# A minibinder for an actinomycete glyoxalase-like domain-containing protein

Target sequence: MILSRLSGAGSGFQTHFIAYRPGIDCHQPEALADFWCAALGFAVIERTAEFVSIGSPALRGEGGLMRSAGEGSGTPILTFARVPEGKGVKNRLHLDLTPHGVSQEEEVRRLIILGARPIDIGQGIQEWVVMADPEGNEFCVLPDR

Starting binder: MSEAERRLQKLLEAAKRNGWAVSKIDDDRYRLFKRMSPNFSMLIDAILQPDDTYTLRQVRVRR

Computed backbone of the complex, before any changes:
Amino acid sequence: MILSRLSGAGSGFQTHFIAYRPGIDCHQPEALADFWCAALGFAVIERTAEFVSIGSPALRGEGGLMRSAGEGSGTPILTFARVPEGKGVKNRLHLDLTPHGVSQEEEVRRLIILGARPIDIGQGIQEWVVMADPEGNEFCVLPDR
Amino acid sequence: MSEAERRLQKLLEAAKRNGWAVSKIDDDRYRLFKRMSPNFSMLIDAILQPDDTYTLRQVRVRR
């Protein structure tokens, strides 16, 4: 990997981050990871005593995390970490999911079967559907494309 | 077993773990039922299609 220390001479900001992996605090990391694997078609790619990480099945095996970070082309990874406290207020970060090849309504039905639920957090009538995962984390299902 | 059948069976297993009652209606159709709240229930058919997919259709039943 080549780090550029000369980029942005008067044109932009320089960064040296190569990857990101959103962390989700939860009570039951394995169960919540199973839900999100089923929802997104992901697999468990790393498991430790403290957390479960999920991503594309192509990331399983040696070197998968580095492949997801390589050359700035990150494949999404989600990490679920056990915490003792419950969720007391609405999250301020959430996932937006766009269905492809299937209607928004059909994907919403599938997610409900898997354990999610539609919720009303004051959004009103919108084109997207606000949902909660099994631990109450909000996410949106956008219109299909 | 077809790929759609395999994917559908995984969905049905998850449905049962999440409190859905699953009934086989015929060779290509399963019906899923769950009381979502005291005043709201959902009834969904999972239907195998000829193109090696399945669809999920909310059932509208009048009595």

All structures and binding effects described here come from computational prediction, not from experiment.

## Binder helix 1 and target I113 and L114

The first variant is A14L+A15Y+R57W. The two alanines, in binder helix 1, graze target I113, with A14 also near L114, while R57 in strand 4 brushes target R109. Predicted binding is much weaker, and no reliable bound arrangement emerges. Larger side chains may crowd the interface, though none can be blamed individually.

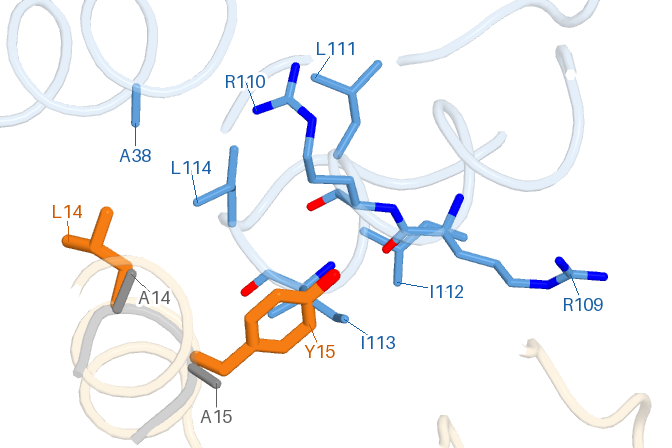
A14L and A15Y, overlaid on the parent's pose near target I113 and L114, with old side chains gray, new ones orange and target residues blue. Only one of the repeated predictions is pictured each time, with dashes for its possible hydrogen bonds; some don't hold up in repeat predictions, and the text doesn't count them.

L11M changes a helix 1 leucine that rests against target I113 and L114. The modelled interaction gets weaker. Methionine keeps only the I113 contact, suggesting that branched leucine spans this hydrophobic pair better.

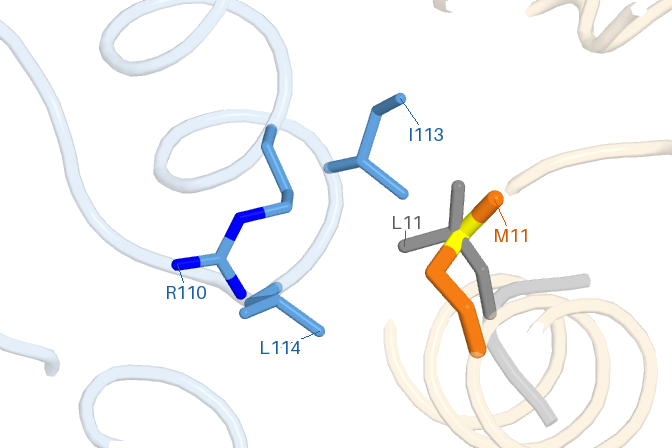
L11M beside target R110, I113 and L114.

Further along the helix, N18H replaces an asparagine that hydrogen-bonds to the backbone of target I113 and L114. This is predicted to impair binding. Histidine retains the L114 bond and lies against L114 and G115, but loses the I113 bond. The compact amide probably suits the exposed backbone at this helix end better.

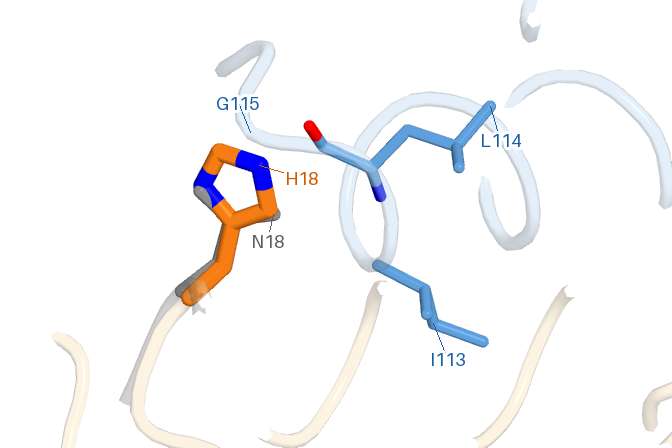
N18H with target I113, L114 and G115.

## The binder sheet and helix along target E106 to L114

M36I+L56W alters a strand 2 methionine that skims target I112 and a central strand 4 leucine. L56 contacts target E106, R109, R110 and I113, with backbone hydrogen bonds to the first two. The variant is expected to be a far weaker binder, and its placement is uncertain. Tryptophan may be too large here, although M36I could contribute.

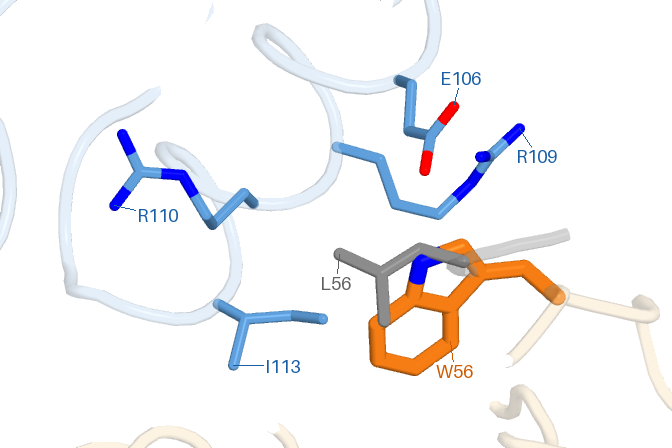
L56W among target E106, R109, R110 and I113.

In A15G+M36W, both original residues make only glancing contact, A15 with target I113 and M36 with I112. Predicted binding is stronger, and this becomes the parent sequence. G15 remains marginal, but W36 settles against I112, and binder L11 now also reaches target R110. The broad indole plausibly covers I112 better, though its effect is not separated from glycine's.

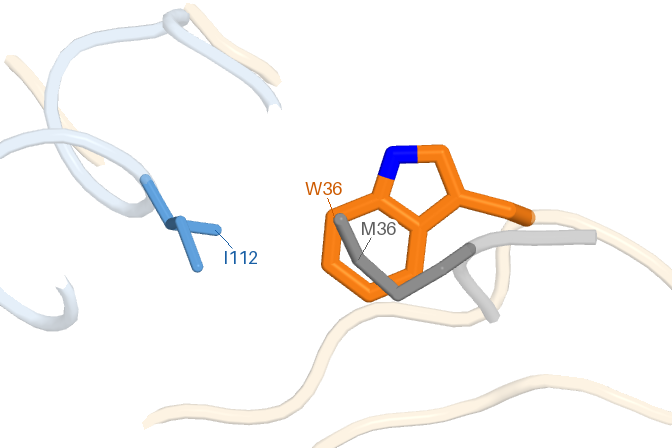
M36W next to target I112.

L11F+I44V+Q58A changes three contacting residues: L11 meets target R110, I113 and L114, I44 in strand 3 meets R109 and I113, and Q58 in strand 4 meets R109. The variant is predicted to bind more weakly. F11 and V44 keep their partners, but A58 hardly reaches R109. Binder L56 gains packing with target E106 while losing it with R109 and I113, so the sheet may sit less snugly.

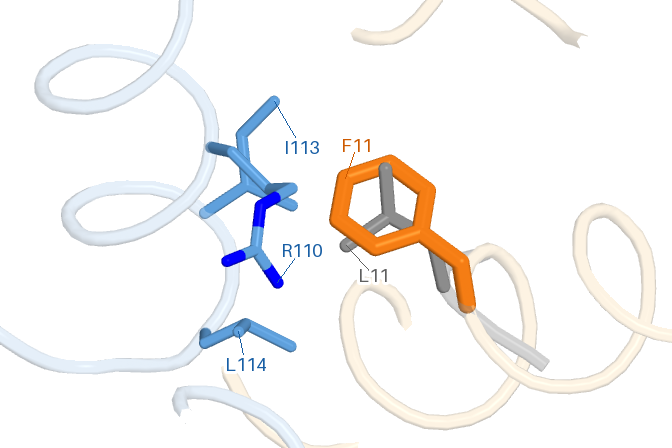
L11F facing target R110, I113 and L114.

L11D+A14I replaces the same leucine and the alanine that grazes target I113 and L114. The modelled interaction weakens. D11 forms a salt bridge with R110, I14 touches L114, and binder N18 gains a hydrogen bond to the I113 backbone. However, position 11 loses I113 and binder I44 loses R109. The polar gains apparently fail to repay the lost packing.

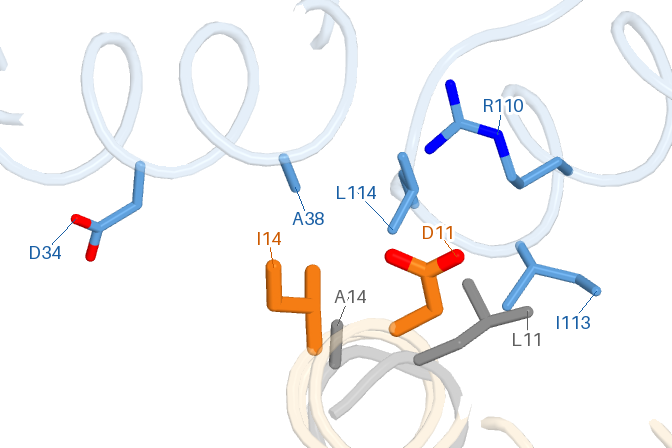
L11D and A14I near target R110, I113 and L114.

## Binder strands 2 and 3 and their surroundings

S41A changes a strand 3 serine with no persistent target contact. Predicted binding is essentially unchanged, and the substitution is not kept. Alanine makes no lasting contact either, so the hydroxyl seems unimportant to the interface.

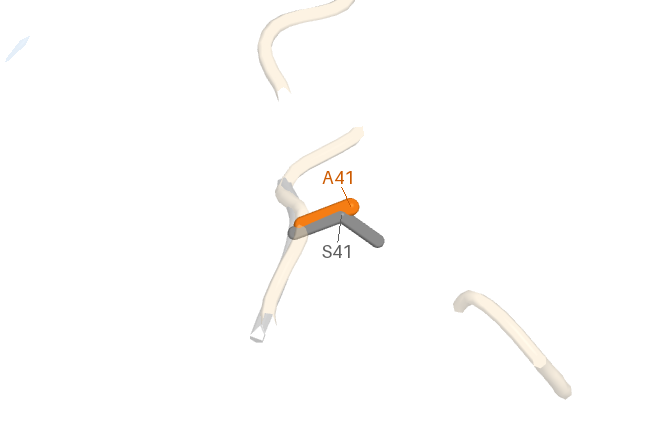
S41A, with no target residue close enough to show.

L32A+I44A shortens two sheet residues that both press on target I113, with I44 also meeting R109. This is predicted to impair binding severely. Neither alanine holds a target contact, and binder L56 loses I113 too. The pair probably forms a hydrophobic bed for I113 that methyl groups cannot supply.

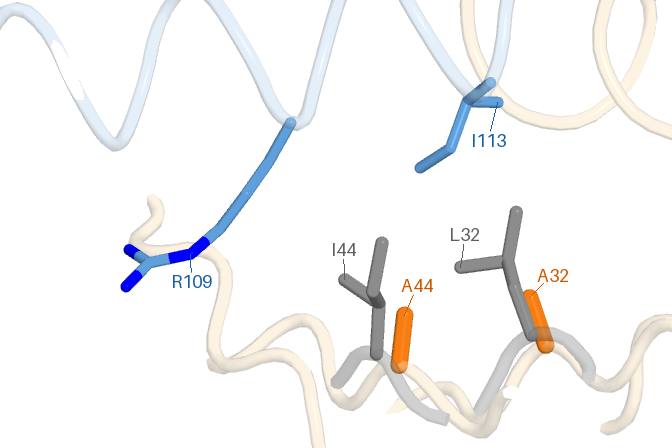
L32A and I44A opposite target R109 and I113.

G15K+L32F replaces the helix 1 glycine that skims target I113 and the strand 2 leucine lying against it. Predicted binding is far weaker, with no dependable model of the complex. Either larger side chain might intrude on the space I113 needs.

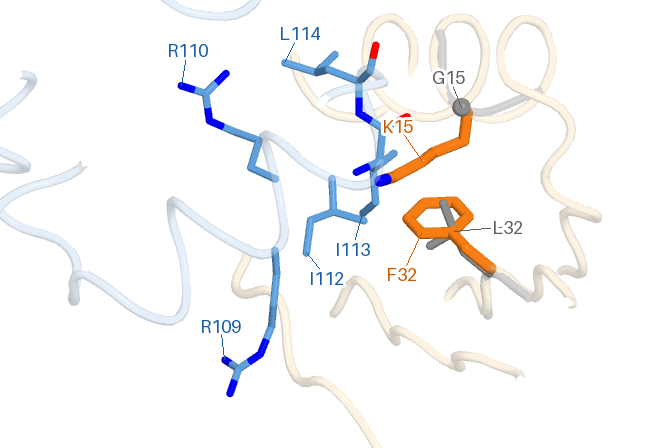
G15K and L32F, overlaid on the parent's pose around target I112, I113 and L114.

## The binder's central contacts and periphery

L11Y+L56D replaces two leucines that share target R110 and I113. L11 also meets L114, and L56 meets R109 and forms backbone hydrogen bonds to E106 and R109. The modelled interaction gets much weaker, and the binder has no well-defined position. A bulky phenol and a carboxylate may together disrupt the hydrophobic center.

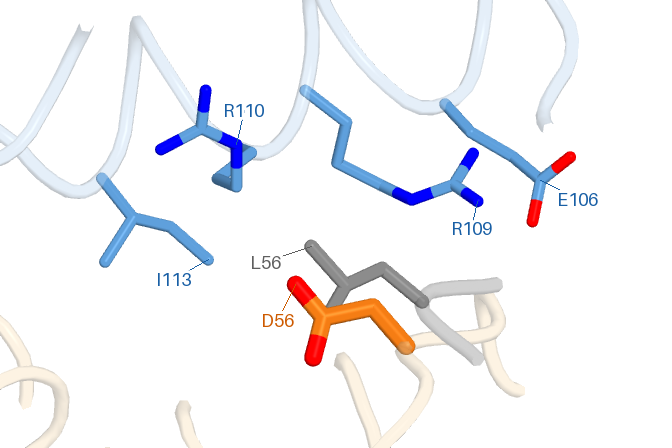
L56D amid target E106, R109, R110 and I113.

K10A+V59M+R62P changes one helix 1 residue and two in the binder's C-terminal loop, none in steady contact with the target. The variant is predicted to bind more tightly and becomes the parent sequence. The new residues also lack stable contacts, so the interface offers no explanation, and no single substitution can be credited.

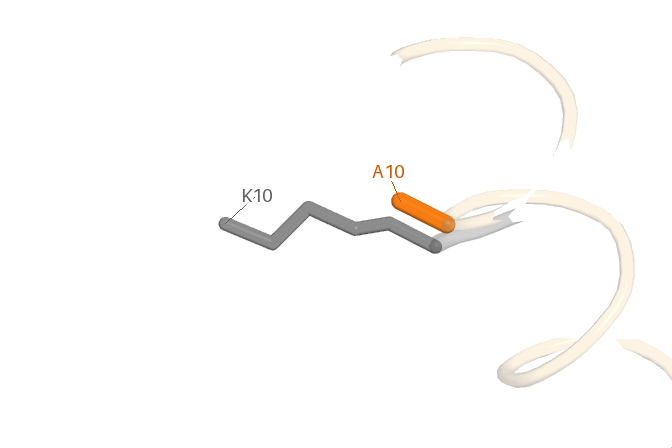
K10A, with no target residue within drawing range.

W20Q+I44L+L56P alters a loop tryptophan resting on target I112 and I113, along with I44 and L56, which both meet R109 and I113. A much weaker binder is expected, and no convincing complex is obtained. Glutamine removes an aromatic surface, leucine changes the branching, and proline, lacking a backbone NH, may distort strand 4 and its hydrogen bond to R109. Any of these could matter.

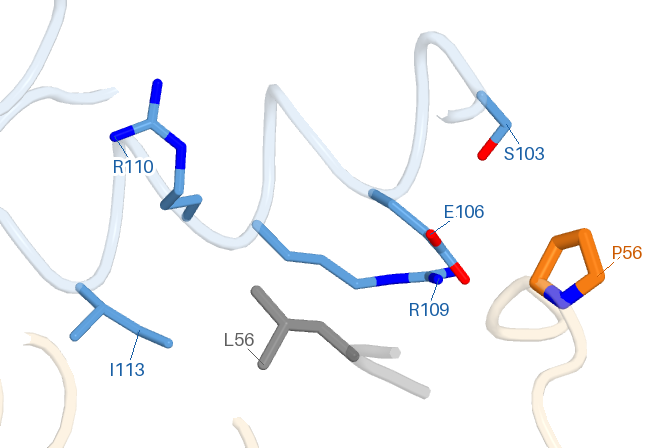
L56P, overlaid on the parent's pose beside target E106, R109, R110 and I113.

F40D replaces a strand 3 phenylalanine that has no sustained target contact. It is predicted to improve binding and joins the parent sequence. Aspartate forms no regular contact either, so the effect may be indirect, perhaps through the binder's conformation or charge.

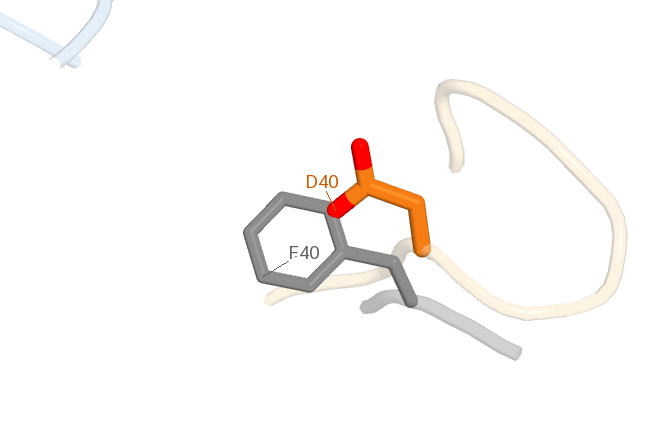
F40D, with no target residue near enough to appear.

N18E+M42H changes the asparagine bonded to the target L114 backbone and a strand 3 methionine touching I112. Predicted binding is weaker. H42 still touches I112, while E18 lies against L114 and G115 without the hydrogen bond. Glutamate cannot normally donate to a backbone carbonyl, a plausible cause, although histidine's polarity may also cost something.

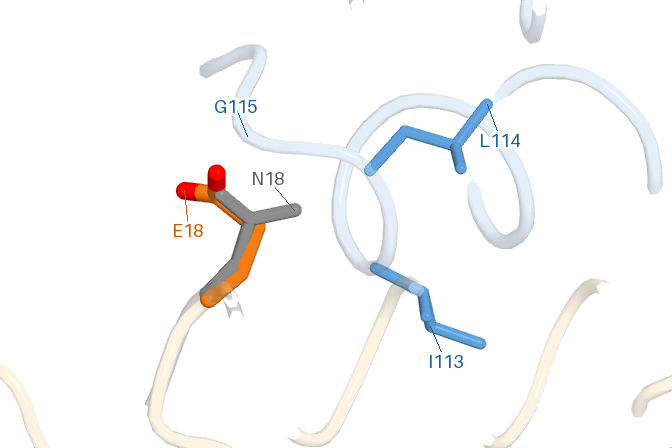
N18E beside target I113, L114 and G115.

L32M+L56D replaces L32, which meets target I113, and L56, which meets R109, R110 and I113 and bonds to the R109 backbone. The variant is expected to be a weaker binder. M32 keeps I113. D56 forms a salt bridge with R109 but loses the backbone bond, R110 and I113, and sits near the like-charged E106. Binder N18 gains packing on L114, while T55 loses E106 and Q58 loses R109. Repulsion and lost packing likely outweigh the salt bridge.

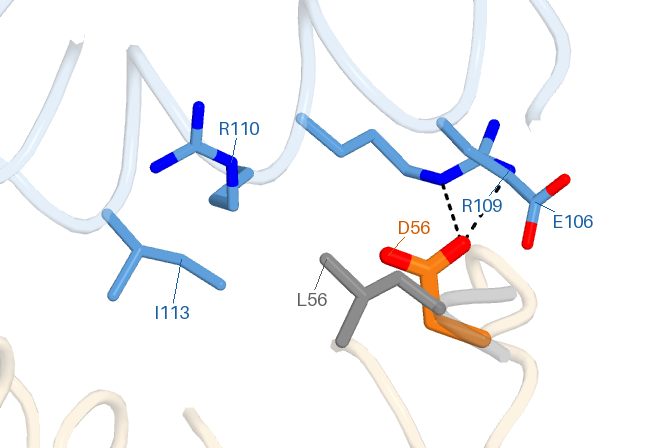
L56D near target E106, R109, R110 and I113.

## The overall interface

The best design carries K10A+A15G+M36W+F40D+V59M+R62P. It is predicted to bind much more tightly than the starting binder, with a confidently modelled interface.

Final binder: MSEAERRLQALLEAGKRNGWAVSKIDDDRYRLFKRWSPNDSMLIDAILQPDDTYTLRQMRVPR

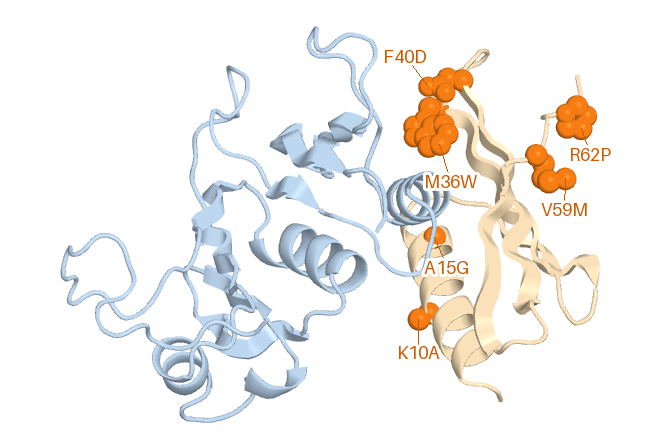
The final complex, with the target pale blue, the binder pale orange and side chains that differ from the start as orange spheres.

The predictions favor a close-fitting hydrophobic surface around target I113, supplied by binder L11, W20, L32, I44 and L56. Leucine at 11 and 56 and the aliphatic pair at 32 and 44 outperform every variant that changes them, though most such variants carry several substitutions. Target I112 is covered by binder W20, M42 and W36, with room for a large aromatic at 36.

At the edges, the models favor asparagine at binder position 18 for its hydrogen bond to the target L114 backbone. They also keep strand 4 intact, with L56 bonded to the target R109 backbone, Q58 against R109 and T55 against E106.

The predictions argue against bulk at binder positions 14 and 15, against shrinking 32 and 44 together, and against tryptophan or proline at 56. They also discourage aspartate at 11 or 56, even when it pairs with a target arginine. Peripheral positions such as binder 40 are worth varying, although contacts do not explain their predicted gains.